# A minibinder for the adenylate kinase cleft

A cleft built to hold nucleotides poses a mixed chemical problem: it offers both charged and nonpolar surfaces, and a binder must compensate for the water it strips from any polar group it buries. The target here was adenylate kinase from Thermosipho melanesiensis, and the binder was a helical protein of 67 residues. All structures and changes in binding came from computation, with none measured.

Target sequence: MNIVFLGPPGAGKGTYAKELKEILGIPHISTGDMFREEISAKSELGRKVEDILKRGELVPDDLTNVIVKERLSKPDCKKGFILDGYPRTVAQAKALDEILKKLGRELKFAIYFEVSEDVVVKRISNRRICKNCGKIYNLITLPPKINGKCDVCGGELYQREDDREEVVRRRYKVYMDNTYPVIEYYRKSNKLFTVDGSMDVDSVIKEVLNIIRR

Starting binder: MEEFIDSLTKEELIFAASLAFGKTPFELPKEEAILLVNNMVDEFFKDEKKAEEMRKKFKEQYELKNQ

Co-folded model of the target and the binder:
């Protein structure tokens, strides 16, 4: 069960991965998890990454691919995995295919959690944040008891500049422009499966399980 | 750059390394880069004060690198 999760901000990928990890008995691997192992253990690869970052440089794709291959080679990935946040480009998607081929495996499912632009705008543009304590509210799904005031500390609530509707539409477009080629890559190879990310969590999980167990 | 890396917490360093997966935001036009990174910061950091710090740090680094 070798799975990639794709979806825009607000799609709920982390929630679905947490539940599916338990049901399927396979690890959920984020981009942060791949580096956490190397940097926290102060491995040779982790030290190379730190050195590159100290010089203000980018981590080269060859090094990134070694880190991905090492993570996926571990025994906990023997039954499969859920990748989240990688691949983000077609070049990375092709590199993943090569990594898996060298491991004697194949990607089975690229699951795209589709959420419309209008739904994302509604979810994000209604977010409010306490200036004092940082508690997050949503005017529709988790409103404060008193308009404009934090329930915890009484502080003033504000909207982030990049949560304004017009900015959120640009954030959605930026995600789609950078990720759509990956979606198309998997569609052309018949590995793409689309799930309506606007459904409730239980319905999304059932749909994913129907895809994986068919 | 050395002082920047030395000042990072472990989670901030892991996030900075995660920006290396694929073409980096530093190669994109400024607005596109900032918006893409803001999406990534929101996904990685649950504490809003920390997230705001990282969004500001990226913007500063973008301007230094693309002078």
């Amino acid at each position: 069960m070798n799975i990639v999760f794709l979806g825009p901000p607000g799609a709920g990928k982390g929630t679905y991965a947490k539940e599916l990890k338990e049901i399927l008995g396979i690890p959920h691997i984020s981009t942060g998890d791949m580096f956490r192992e190397e940097i926290s253990a102060k491995s040779e690869l982790g030290r190379k990454v730190e050195d590159i970052l100290k010089r203000g440089e980018l981590v080269p794709d060859d090094l990134t691919n070694v880190i991905v291959k090492e993570r996926l080679s571990k025994p906990d990935c023997k039954k499969g995995f859920i990748l989240d946040g990688y691949p983000r480009t077609v070049a990375q998607a092709k590199a993943l295919d090569e990594i898996l081929k060298k491991l004697g495996r194949e990607l089975k499912f690229a699951i795209y959690f589709e959420v419309s632009e209008d739904v994302v705008v509604k979810r994000i543009s209604n977010r409010r944040i306490c200036k004092n304590c940082g508690k997050i509210y949503n005017l529709i799904t988790l409103p404060p008891k008193i308009n404009g005031k934090c329930d915890v500390c009484g502080g003033e609530l504000y909207q982030r500049e990049d949560d304004r509707e017009e900015v959120v539409r640009r954030r959605y477009k930026v995600y789609m422009d950078n990720t759509y080629p990956v979606i198309e890559y998997y569609r052309k190879s018949n590995k793409l499966f689309t799930v309506d990310g606007s459904m409730d969590v239980d319905s999304v999980i059932k749909e994913v399980l129907n895809i994986i167990r068919r | 750059m050395e002082e920047f890396i030395d000042s990072l917490t472990k989670e901030e360093l892991i996030f900075a390394a995660s920006l290396a997966f694929g073409k980096t935001p530093f190669e994109l036009p400024k607005e596109e880069a900032i918006l893409l990174v803001n999406n990534m910061v929101d996904e990685f950091f649950k504490d809003e004060k920390k997230a705001e710090e990282m969004r500001k740090k990226f913007k500063e680094q973008y301007e230094l690198k693309n002078q």

Each mutant was made from, and compared with, the incumbent, meaning the best design at that point. Target residues are labelled as such, and all others belong to the binder.

## Helix 3 and the amino terminus

The predicted interaction between the target and the N38K mutant suffered. This mutation put a long, positive side chain in place of a neutral amide on helix 3. Neither the starting design nor the mutant could be placed reliably on the target, so contacts could not explain the loss.

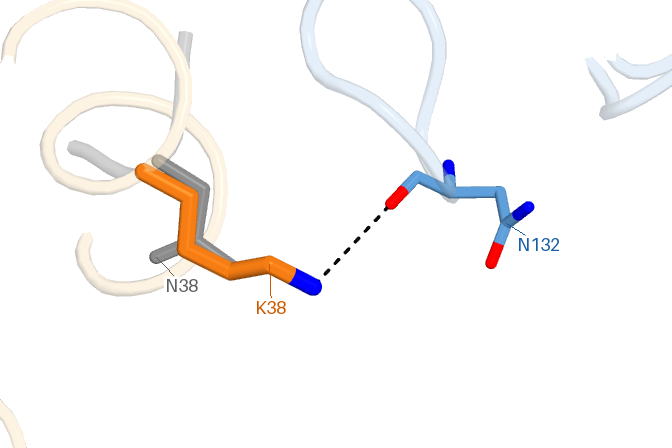
N38K near target N132, with the old binder laid onto the new pose and the old side chain in gray, the new in orange and target residues in blue. The close-ups each come from a single predicted structure, whose polar contacts are dashed; the text counts only contacts that most of the models share.

Carrying E31A and L36M on helix 3, the binder was predicted to bind much like the incumbent. M36 rested against target N178, while A31 found no lasting partner. That foothold brought no clear advantage, and neither mutation was kept.

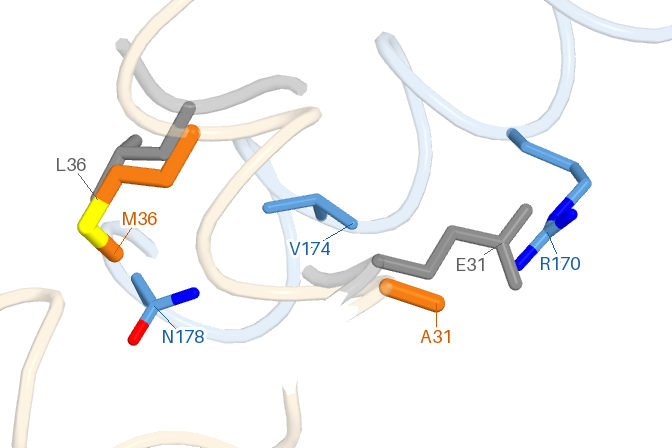
L36M and E31A with target R170, V174 and N178.

E43Q appeared to leave the binder about as potent as the incumbent in modelled binding. Removing this negative charge from helix 3 left the binding orientation unresolved, and E43 stayed.

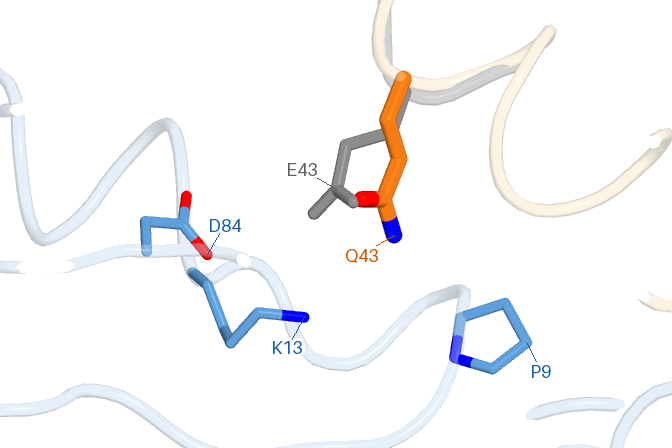
E43Q with target P9, K13 and D84.

The predicted affinity conferred by M1F roughly equalled that of the incumbent. An aromatic ring at the amino terminus defined the complex no better than methionine had, and it was dropped.

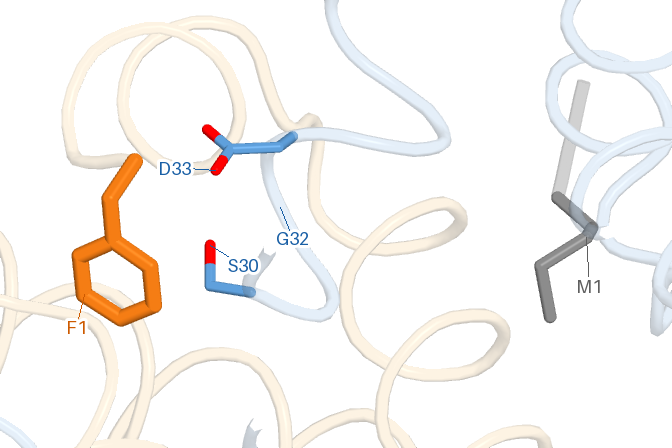
M1F with target S30, G32 and D33, the old binder laid onto the new pose.

With A17F and L35E, the computed interaction weakened. One mutation added bulk to helix 2, and the other made a nonpolar position on helix 3 acidic. Without a trustworthy placement before or after, the loss could not be traced to either.

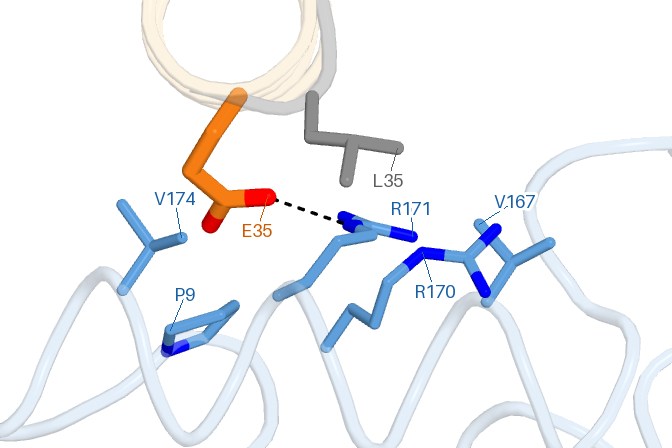
L35E with target P9, V167, R170, R171 and V174.

Carrying D6A on helix 1 and N38G on helix 3, the binder was expected to bind about as well as the incumbent. Both polar side chains were removed, and the position on the target remained uncertain. The starting design was still the incumbent.

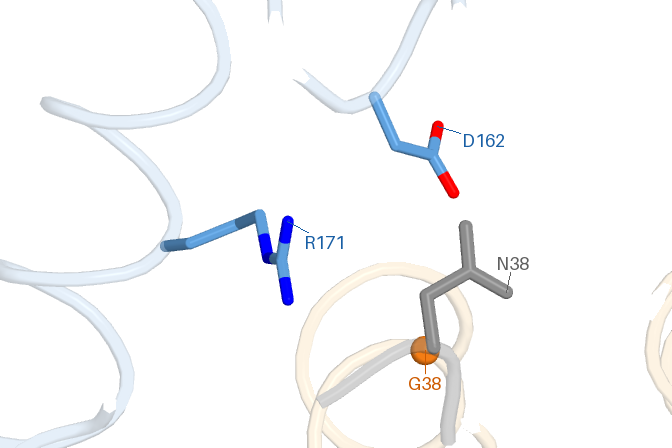
N38G with target D162 and R171.

## Helix 2 and its flanks

K10H and G22L together rendered the binder far more potent in predicted binding, and this mutant became the incumbent. A defined complex emerged in which H10, on helix 2, lay against target I39 and S40 and hydrogen-bonded to that serine. At the other end of the helix, L22 nestled against target T31 and R88.

Leucine supplies nonpolar surface that glycine lacks and is more favorable in a helix, while histidine offers a compact ring able to both pack and hydrogen-bond. The pair may have anchored both ends of the helix, although their shares of the gain were not separated.

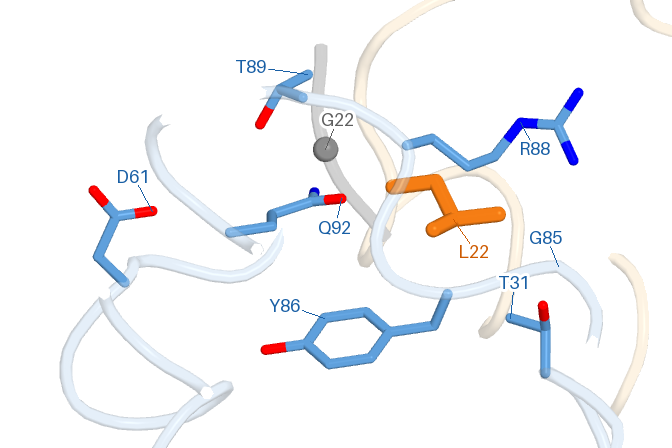
G22L with target T31, Y86, R88, Q92 and their neighbors.

The computed affinity conferred by I5A and L28G trailed that of the incumbent. On helix 1, A5 still met target L53 and K54, as I5 had, but loop residue 28 lost its contact with target N178. Contacts of M1 with target K54 and T24 with target N178 also disappeared. Gains elsewhere, including a hydrogen bond from S18 to target T31, did not compensate. Smaller nonpolar surfaces or a looser loop may have been responsible, and both mutations were discarded.

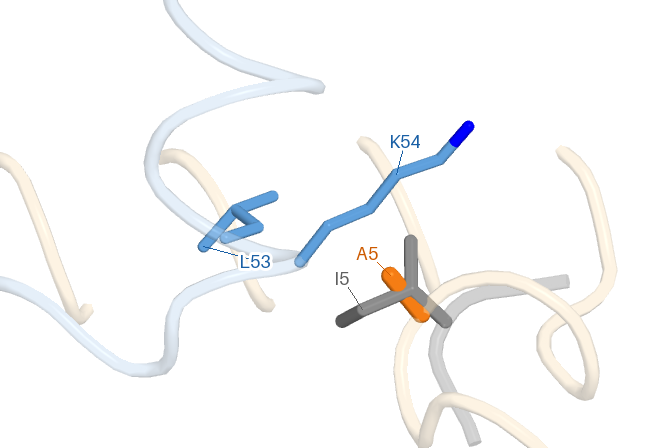
I5A with target L53 and K54.

## Helices 2 and 4 along the cleft

The modelled interaction between the target and the Q61F mutant benefited, making it the incumbent. Q61 on helix 4 had made no persistent contact, and F61 only grazed target L53. However, K65, a turn away, now lay along target G56, E57 and L58, while T24 left target N178. The ring may have helped indirectly by settling helix 4 against the target loop.

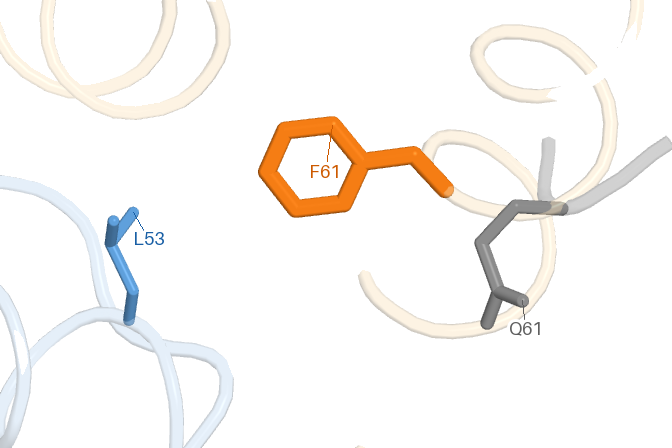
Q61F with target L53.

Carrying A16L and L22I on helix 2, the binder was predicted to bind worse than the incumbent. L16 made fuller contact with target L53 than alanine had. But L22 had fitted against target T31, Y86 and R88, with a backbone hydrogen bond to target Q92, whereas I22 merely brushed target R88 and T89. The backbone of F21 took over that bond, and L13 and S18 lost contact with target I39 and F35, respectively. Isoleucine's branching near the backbone, or the bulk of L16, may have shifted the helix. Neither was kept.

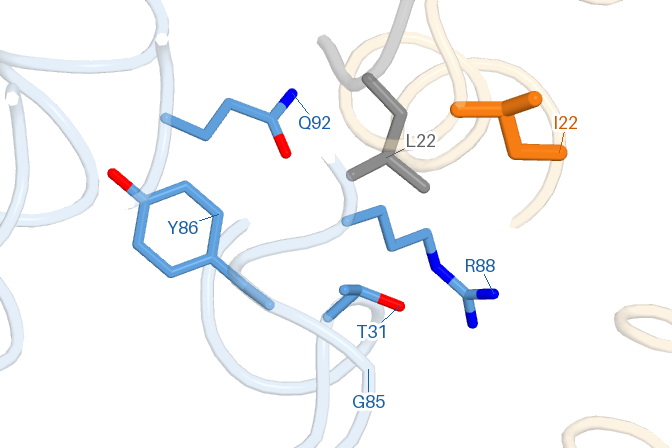
L22I with target T31, G85, Y86, R88 and Q92.

H10E seemed to leave the binder's predicted potency level with the incumbent's. Glutamate preserved the contact and hydrogen bond with target S40 but gave up target I39, suggesting that the ring was dispensable. H10 stayed.

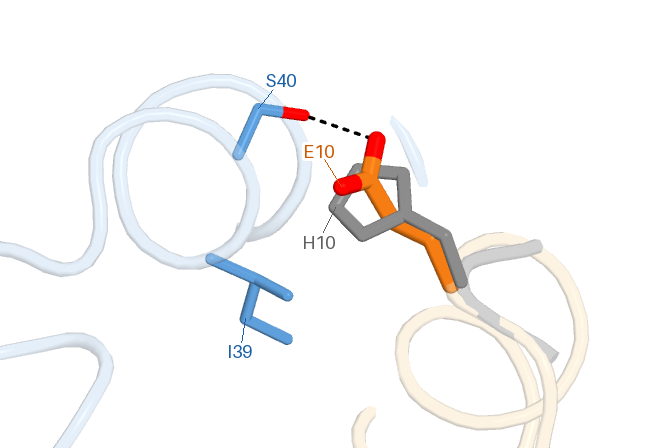
H10E with target I39 and S40.

The predicted affinity conferred by K65G fell far below that of the incumbent. Lysine had stretched along target G56, E57 and L58, where glycine made no stable contact. The salt bridge from D42 to target R127 and the contact of S18 with target F35 also vanished, although E11 gained a salt bridge to target R36. Lysine's long hydrocarbon stem probably braced this edge of the interface, and glycine may also have frayed helix 4. The mutation was rejected.

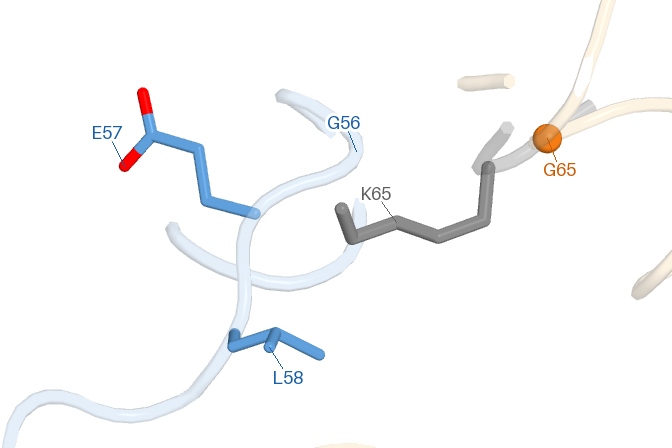
K65G with target G56, E57 and L58.

With I14M and F21M on helix 2, the computed interaction was essentially unaffected. M14 kept target R36 and I39 and exchanged target G32 for F35. M21 retained target F35, T64 and Y86 but lost the ring's contacts with target T31, M34 and V68. Elsewhere, H10 let go of the target and K49 reached target C133. Flexible, nonpolar methionines apparently served as adequate substitutes, but they were not carried forward.

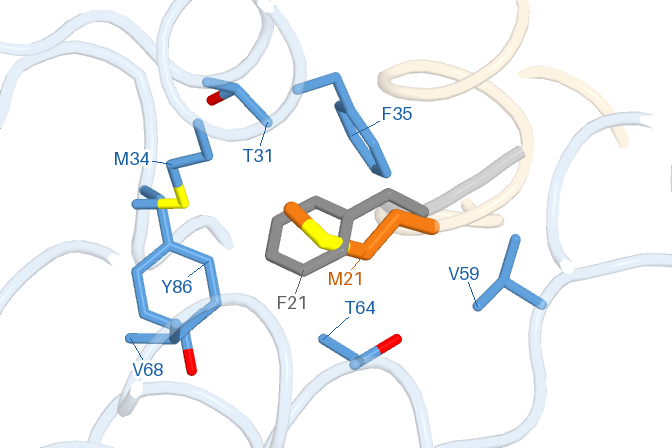
F21M with target F35, T64, V68, Y86 and their neighbors.

## Contacts across helices 2, 3 and 4

Carrying A20S and L36I, the binder was modelled as binding worse than the incumbent. A20 had touched target L58 and shared a backbone-to-backbone hydrogen bond with target V59. S20 still hydrogen-bonded to that backbone but lost the nonpolar contact. I36 kept leucine's contact with target V174, yet L35 lost its own, and S18 left target F35. Added polarity at 20 or altered branching at 36 could have disturbed the fit, and both were dropped.

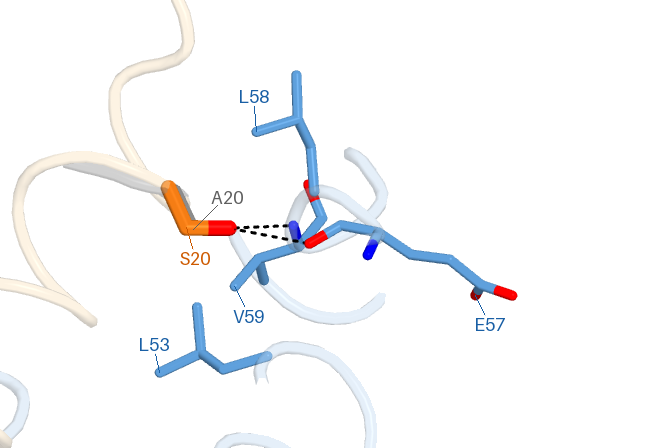
A20S with target L53, E57, L58 and V59.

N38T and K65M rendered the binder more potent in predicted binding, and both were carried forward. T38 traded asparagine's hydrogen bond to target D162 for packing against target D162 and R171, while R55 gained a salt bridge to that aspartate. M65 covered target G56, E57 and L58 as lysine had, suggesting that this position needed length more than charge. The gain could not be assigned to either mutation alone.

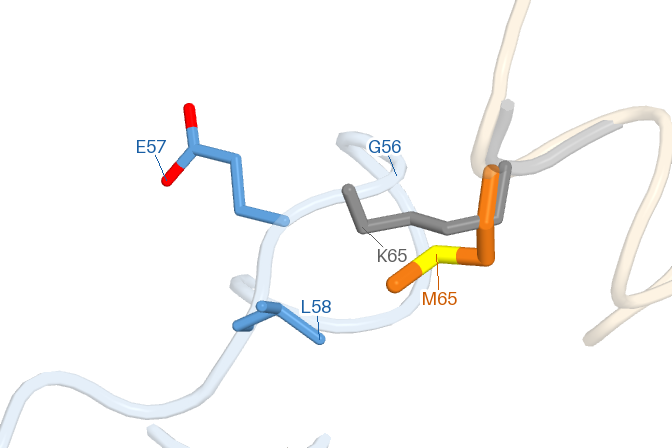
K65M with target G56, E57 and L58.

On this new incumbent, H10E again conferred a predicted affinity about equal to that with histidine. As before, E10 held the hydrogen bond to target S40 and lost target I39, and it was not adopted.

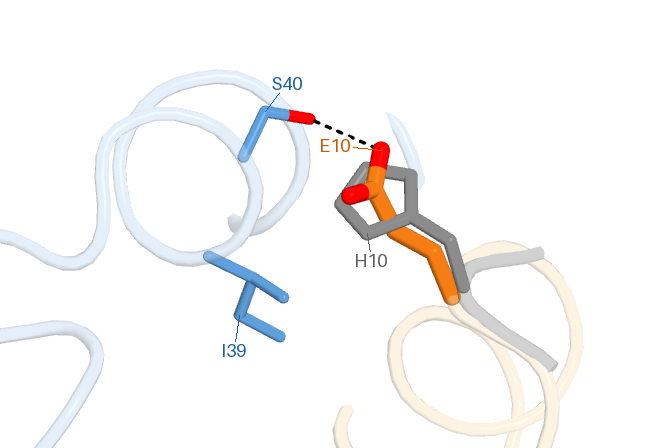
H10E beside target I39 and S40.

## The whole interface

The best design carried K10H, G22L, N38T, Q61F and K65M. It was predicted to bind far better than the start, with a confidently modelled interface.

Final binder: MEEFIDSLTHEELIFAASLAFLKTPFELPKEEAILLVTNMVDEFFKDEKKAEEMRKKFKEFYELMNQ

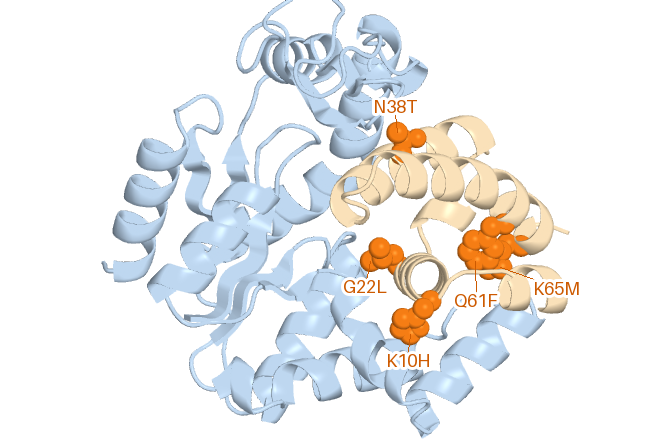
The final complex, with the target in pale blue, the binder in pale orange and side chains that differ from the start as orange spheres.

The predictions favored a closely fitted, largely nonpolar face on helix 2. This meant leucine at 22 against target T31 and R88, alanine at 20 beside target L58 and V59, and hydrophobic side chains at 14 and 21, where paired methionines were tolerated. Position 10 accepted histidine or glutamate, each hydrogen-bonding to target S40. On helix 4, they favored a long side chain at 65 across target G56 to L58, and phenylalanine at 61 despite its scant direct contact.

Helix 3 met the charged part of the cleft. D42 formed salt bridges with target R127, R160 and R171, and E43 with target K13 and R88, though neither acid was mutated once the complex was well defined. T38 sat against target D162 and R171, and L35 and L36 covered target V174.

The predictions argued most clearly against glycine at 65, and also against lysine at 38 in the starting design. The other changes to avoid were seen only in pairs: trimming I5 and L28, enlarging A16 alongside isoleucine at 22, serine at 20 with isoleucine at 36, and phenylalanine at 17 with glutamate at 35.